# Shaping a minibinder against the DUSP2 rhodanese domain

Our surface lies on the rhodanese domain of human dual specificity protein phosphatase 2. It combines a helix bearing exposed hydrophobic side chains with neighbouring loops, where prolines sit among charged and polar residues.

Here is the target: EAERTLLLDCRPFLAFCRRHVRAARPVPWNALLRRRARGPPAAVLACLLPDRALRTRLVRGELARAVVLDEGSASVAELRPDSPAHVLLAALLHETRAGPTAVYFLRGGFDGFQGCCPDLCS

And here is the 85-residue minibinder we start from: GYKPPFLNGEIKFIDVFDNKIYILYEGKIYVYSFKMDKDPIKTLKQIIKIFEEFHKKVKDKDVKKEIERMIQSNKEEIEELKKQQ

Predicted structure:
């Protein structure tokens, strides 16, 4: 089921280059996204995941899971509403609500994951 | 293989290991090397050039936007690091 999981890494790309969870897709934040993240959820998701083919598969429910991670937040409650992870989670939850895709946040982020599962990082 | 420009414009993955960036796009794996420098700004400049080179190979507008996001994010990280110096 790993091929049906989309793992989205919101950390800066250089951090991803140093070490990351295997198979994660980098989705680094930028200032342009802040301006565009205020719109309808579908437009927000298009800004965060511009690749239409990937986005279409996600919206159609062709993935079992979408997982968002940041550097080390312990829970969704710690996320500021304007943070990349929060914005991405909100857009994903809205856009997948009609289908079977489960949306998760990786508690403890990359820091927590690499501590418990270093063999799954590269 | 040969593929029409718009039948399969998805990046399947972007991965990094052994100081190389691997991009699987339209059934081909593109491989670009970089050197992890003590100065992170020098490393980021190499990464930006890599994505600028890959950007030239991409025809799909949505994938180009994804690469432009990667480039801009790394440029902003350079500016953030300069503020900390």
């Amino acid at each position: 089921e790993a091929e049906r999981t989309l793992l989205l890494d919101c950390r800066p790309f250089l951090a991803f280059c140093r070490r990351h969870v295997r198979a994660a897709r980098p989705v680094p934040w930028n200032a342009l996204l802040r301006r565009r993240a205020r719109g309808p959820p579908a437009a927000v998701l298009a800004c965060l995941l511009p690749d239409r083919a990937l986005r279409t598969r996600l919206v159609r429910g062709e993935l079992a899971r979408a997982v968002v991670l940041d550097e080390g937040s312990a829970s969704v409650a710690e996320l500021r509403p304007d943070s990349p992870a929060h914005v991405l989670l909100a857009a994903l939850l809205h856009e997948t609500r009609a289908g079977p895709t489960a949306v998760y946040f990786l508690r403890g982020g990359f820091d927590g994951f690499q501590g418990c599962c270093p063999d799954l990082c590269s | 293989g040969y593929k029409p420009p718009f039948l399969n414009g998805e990046i399947k993955f972007i991965d990094v290991f052994d100081n190389k960036i691997y991009i699987l796009y339209e059934g081909k794996i593109y491989v670009y090397s970089f050197k992890m420098d003590k100065d992170p700004i020098k490393t980021l400049k190499q990464i930006i050039k890599i994505f600028e080179e890959f950007h030239k190979k991409v025809k799909d507008k949505d994938v180009k936007k994804e690469i432009e996001r990667m480039i801009q994010s790394n440029k902003e990280e350079i500016e953030e690091l300069k503020k900390q110096q």

The structures and outcomes we discuss are all computed, with nothing measured in a lab. Each step makes replacements in the best binder so far, which we call the reference, and only improvements carry forward.

## The second helix and the binder's loops

We begin with Leu44Ala/Arg69Phe. Leu44, in the binder's first helix, rests on target Leu14, while Arg69, in the second, skims the region around target Pro28 and Leu48. The prediction is essentially unchanged. Alanine still reaches Leu14, and phenylalanine lies against target Val27, Pro28, Trp29 and Leu48, but a lost hydrogen bond from binder Ser73 may offset that packing.

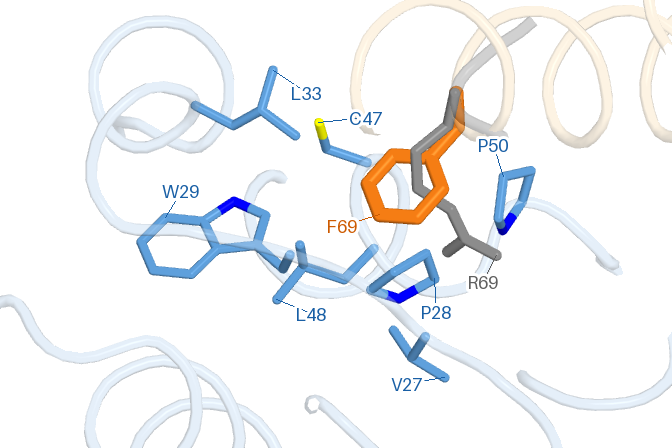
Arg69Phe near target Pro28, Trp29 and Leu48, with the old side chain gray, the new one orange and target residues blue. Throughout, dashed lines are the polar contacts of just the one model drawn; only those that persist from model to model count as bonds in the text.

Next, Phe6Val shrinks a loop residue that has no stable partner on the target. This is expected to help, and it becomes the reference. Valine finds no stable partner either, so the contacts leave the gain unexplained.

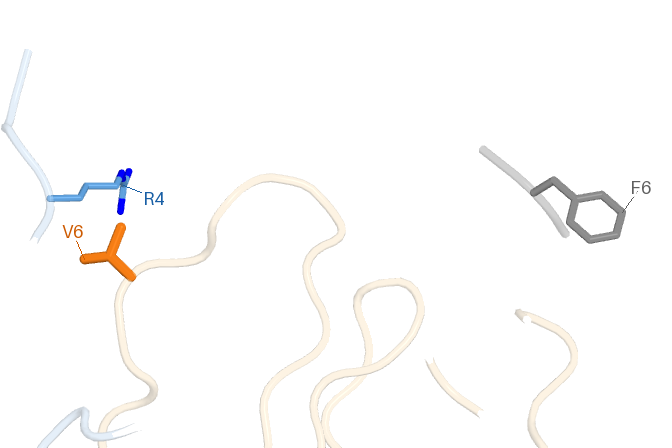
Phe6Val near target Arg4, with the old binder laid onto the new pose.

Now consider Met36Asp/Lys65Trp/Ser73Ala. The loop methionine covers target Leu14, Cys17 and Arg18; on the second helix, the lysine meets target Pro50 and the serine Pro28. The combination is expected to hurt badly. Aspartate forms a salt bridge with Arg18 but abandons the other two, tryptophan moves to target Cys47, and alanine stays on Pro28. Lost hydrophobic cover may matter, though we cannot single out one replacement.

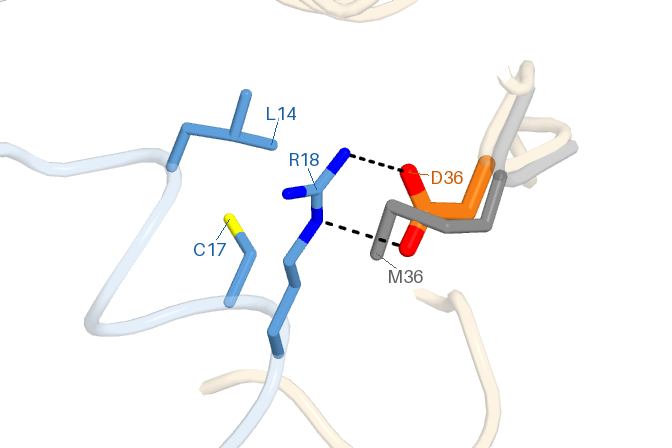
Met36Asp beside target Leu14, Cys17 and Arg18.

In Asn8Pro/Phe13Val/Arg69Asn, the loop asparagine starts against target Arg4 and Arg57, the strand phenylalanine grazes target Ala23 through Arg25, and the arginine lies on target Pro50. Together they are expected to help, so all three carry forward. Proline and valine make no lasting contact here. Asn69 sits against target Pro28 and Leu33, hydrogen-bonding through its backbone to Asn30 and through its side chain to the Cys47 backbone. A compact polar residue plausibly suits this spot, although the gain belongs to the trio.

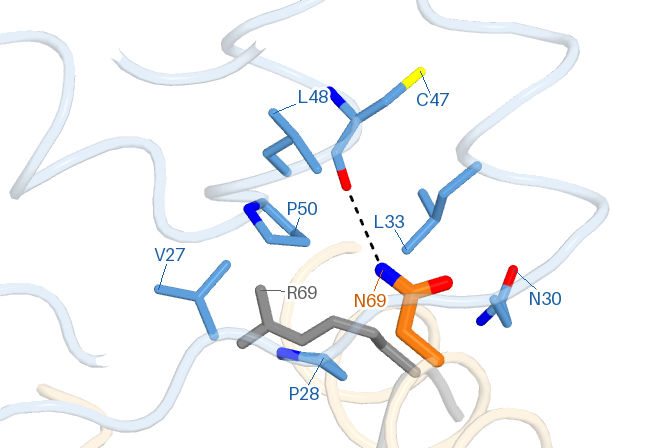
Arg69Asn among target Pro28, Asn30, Leu33 and Cys47.

Further along the second helix, Glu77Tyr replaces a glutamate that only brushes target Pro12. It is expected to hurt severely. The binder can no longer be placed reliably, so we have no new contacts to explain why.

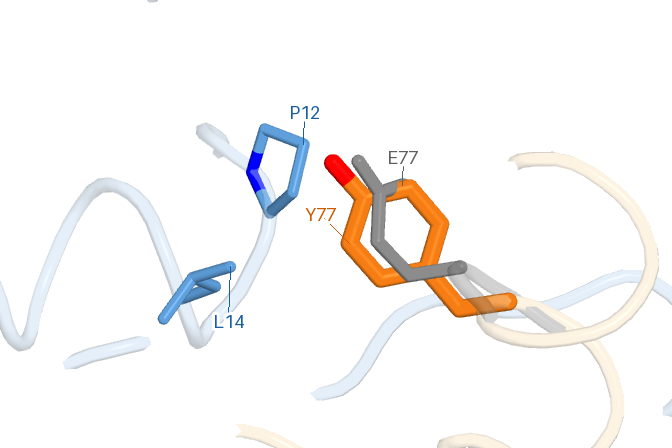
Glu77Tyr near target Pro12 and Leu14.

## The first strand and its surroundings

Lys12Phe/Glu66Phe removes two charges. The strand lysine has a backbone hydrogen bond to target Arg25, and the helix glutamate leans on target Pro50. The pair is expected to help and joins the reference. Both rings meet Pro50, Phe66 also reaches target Pro28 and Leu48, and the Phe12 backbone bonds to target Asp51. These nonpolar prolines and leucine probably prefer aromatic neighbours to charged ones, though neither ring is tested alone.

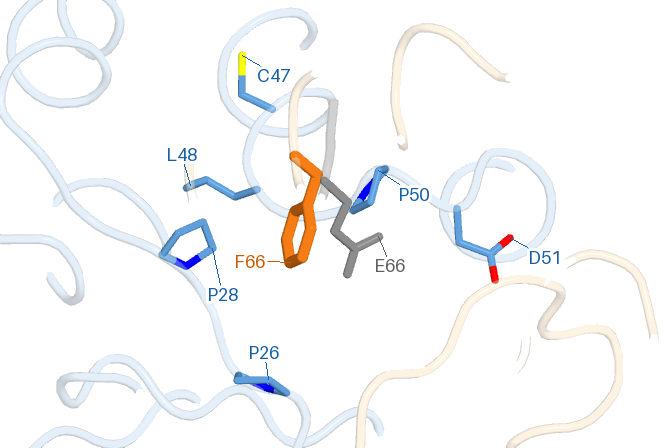
Glu66Phe among target Pro28, Leu48 and Pro50.

Take Ile11Ser/Ile14Met/Lys65Glu. Binder Ile11 touches target Asp51 and bonds to it through the backbone, Ile14 covers target Phe13 and Pro26, and Lys65 scarcely reaches target Arg36. The expected effect is neutral. Serine adds a hydrogen bond to Asp51, methionine keeps the same partners, and glutamate forms a salt bridge with Arg36. Perhaps the new polar pairs only repay the cost of shedding water.

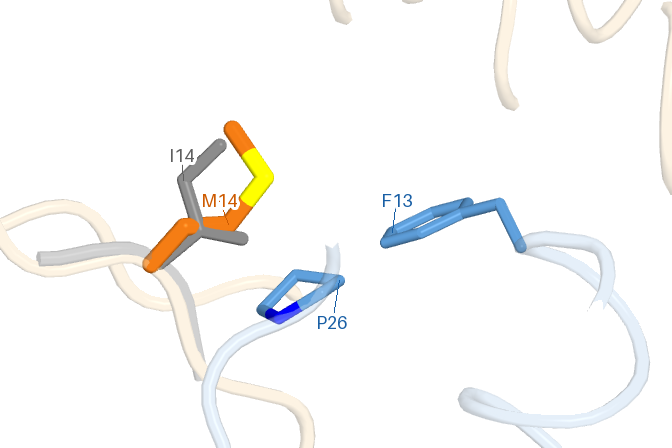
Ile14Met beside target Phe13 and Pro26.

Phe34Ala removes a loop ring that rests on target Cys17. We see little predicted difference. Alanine loses that contact, and binder Met36 loses target Leu14 and Arg18, suggesting that this edge can spare some packing.

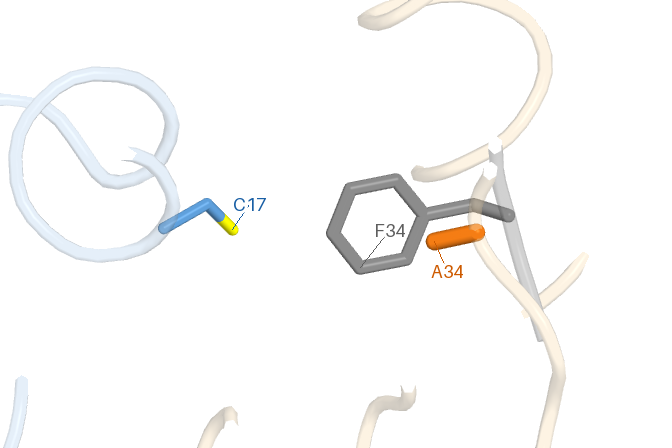
Phe34Ala beside target Cys17.

## The amino-terminal loop and the strands

Glu10Tyr changes a loop residue that forms a salt bridge with target Arg25, touches Leu54 and sits near the like charge of Asp51. It is expected neither to help nor to hurt. Tyrosine keeps Leu54 and both packs against and hydrogen-bonds to target Arg57, apparently trading one polar attachment for another.

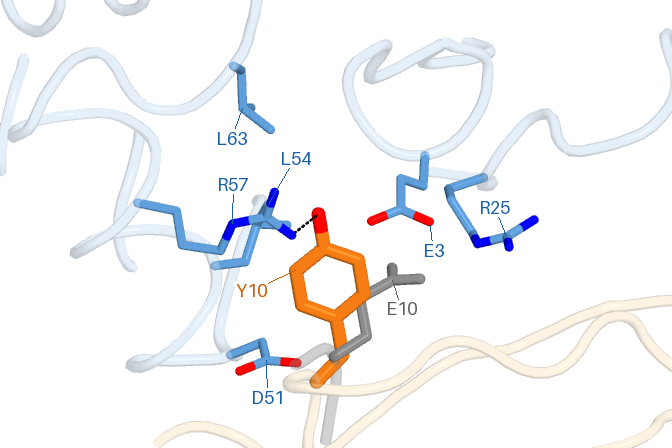
Glu10Tyr among target Arg25, Asp51, Leu54 and Arg57.

With Val6Tyr, we enlarge a loop residue that now just grazes target Arg25. The result is level with the reference. Tyrosine also only grazes Arg25, so its extra bulk seems to find no use.

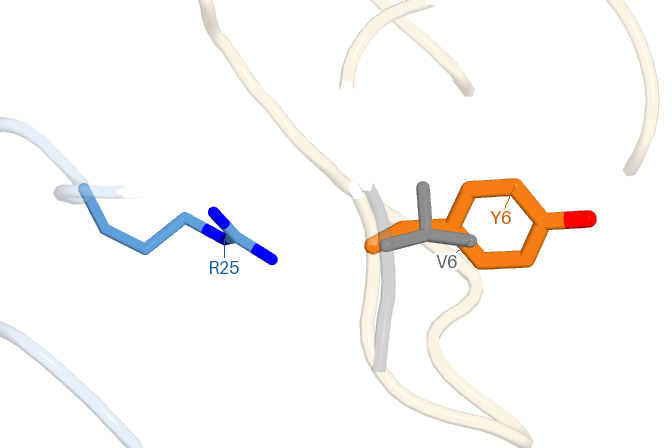
Val6Tyr near target Arg25.

Val16Phe/Ser73Gln alters a strand valine nestled against target Phe13, Phe16 and Cys17, and a helix serine that hydrogen-bonds to the backbone of target Trp29. This step is expected to hurt greatly. No dependable arrangement of the complex emerges. Either larger side chain might crowd a close fit, but we cannot tell which.

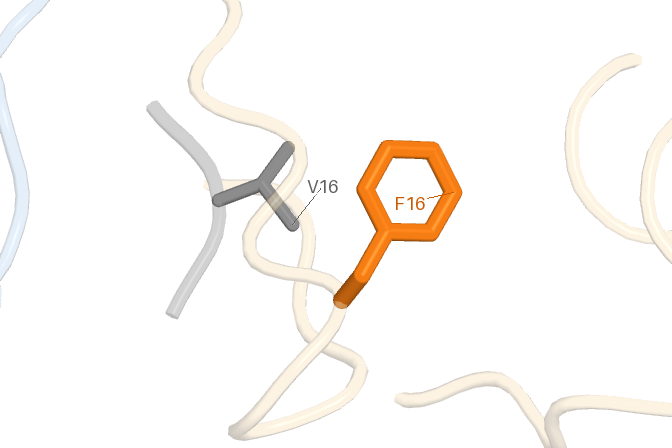
Val16Phe, with the old binder laid onto the new pose.

For Ile11Lys/Ser33Pro, recall that the isoleucine contacts target Asp51; the serine, in the third strand, has no regular partner. The prediction hardly moves. Lysine preserves the packing and backbone bond to Asp51, while proline stays unengaged. Position 11 probably works mainly through its backbone, which would also explain why serine is tolerated there.

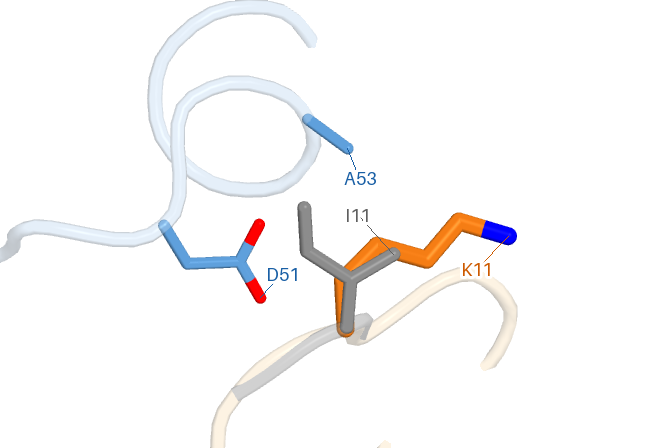
Ile11Lys beside target Asp51 and Ala53.

Glu10Leu returns us to the glutamate that meets target Arg25 and Leu54. The replacement is expected to hurt substantially. The binder shifts, leucine keeps only a backbone bond to Arg25, and binder Pro5 loses its hold on target Ala23 and Arg25. Since tyrosine is tolerated, the likely need is a hydrogen-bonding side chain, whether charged or not.

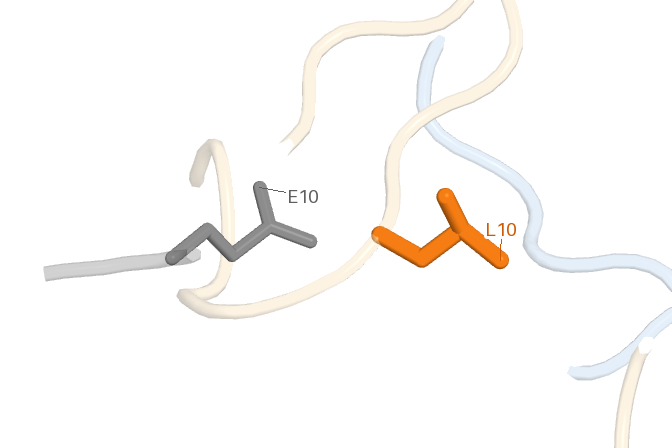
Glu10Leu, with the old binder superimposed on the new pose.

## Along the target's helical patch and adjoining loop

Asn74Ile changes a second-helix residue at the fringe of target Phe13 and Leu14. No real gain or loss is expected. Isoleucine settles against Phe13, but binder Ile14 and Val16 lose contact with that ring, so the packing may simply be redistributed.

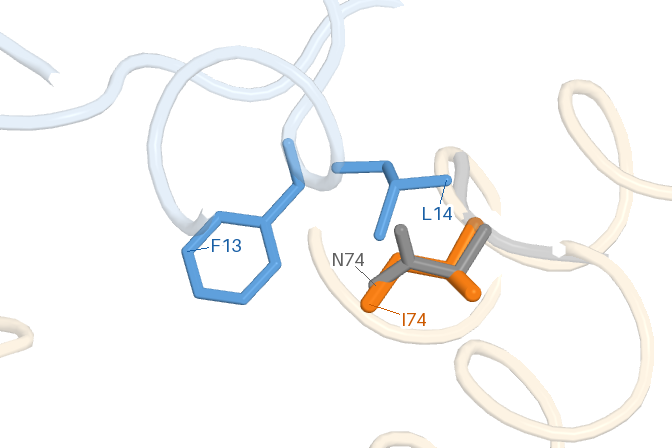
Asn74Ile beside target Phe13 and Leu14.

On the same helix we have Asn69Ser/Glu76Ser. The asparagine touches target Pro28 and Leu33 and bonds to Asn30; the glutamate lies against Asn30 and bonds to the backbone of target Ala31. The pair comes out about even. Ser69 retains Pro28 and the backbone bond to Asn30, while Ser76 disengages. A small polar residue seems sufficient at 69, and the glutamate's contacts look dispensable in this combination.

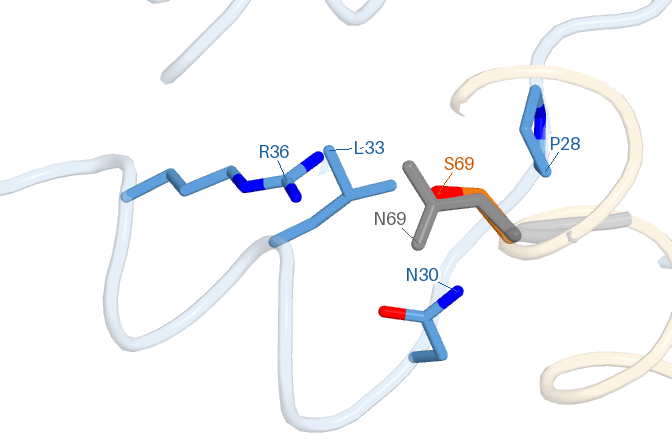
Asn69Ser among target Pro28, Asn30, Leu33 and Arg36.

Val6Thr/Ile11Lys/Met36Phe involves three loop residues: the valine skims target Arg25, the isoleucine holds Asp51, and the methionine covers Leu14, Cys17 and Arg18. The predicted effect is negligible, and the reference stands. Each new residue keeps its predecessor's partners, and phenylalanine presumably supplies much the same nonpolar cover as methionine.

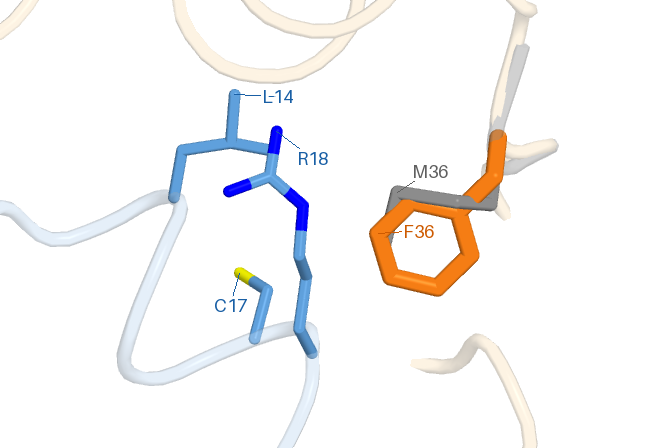
Met36Phe beside target Leu14, Cys17 and Arg18.

## The interface as a whole

The best design carries Phe6Val/Asn8Pro/Lys12Phe/Phe13Val/Glu66Phe/Arg69Asn. Its interface is confidently modelled and is predicted to be far better than the starting one.

Its sequence is: GYKPPVLPGEIFVIDVFDNKIYILYEGKIYVYSFKMDKDPIKTLKQIIKIFEEFHKKVKDKDVKKFIENMIQSNKEEIEELKKQQ

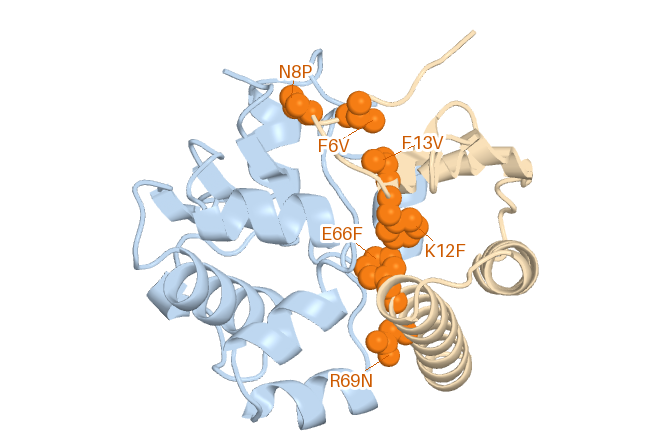
The whole complex, with the target pale blue, the binder pale orange and side chains that differ from the start as orange spheres.

So what does this target want? The predictions favor hydrophobic cover over target Phe13, Leu14 and Cys17, supplied by binder residues including Ile14, Val16, Ile21, Met36, Ile47, Phe51 and Met70. They also favor the pair of aromatic rings at binder positions 12 and 66, around target Pro50.

Around that core, the modelled binder does well with backbone bonds from positions 11 and 12 to target Asp51, a compact polar residue at 69 beside target Asn30, and glutamate or tyrosine at 10. At position 6, valine is preferred to phenylalanine, though tyrosine does about as well as valine.

The predictions argue against leucine at 10 and tyrosine at 77. With less certainty, because these replacements come in groups, they discourage phenylalanine at 16, aspartate at 36, tryptophan at 65, and giving up the small hydrogen-bonding serine at 73.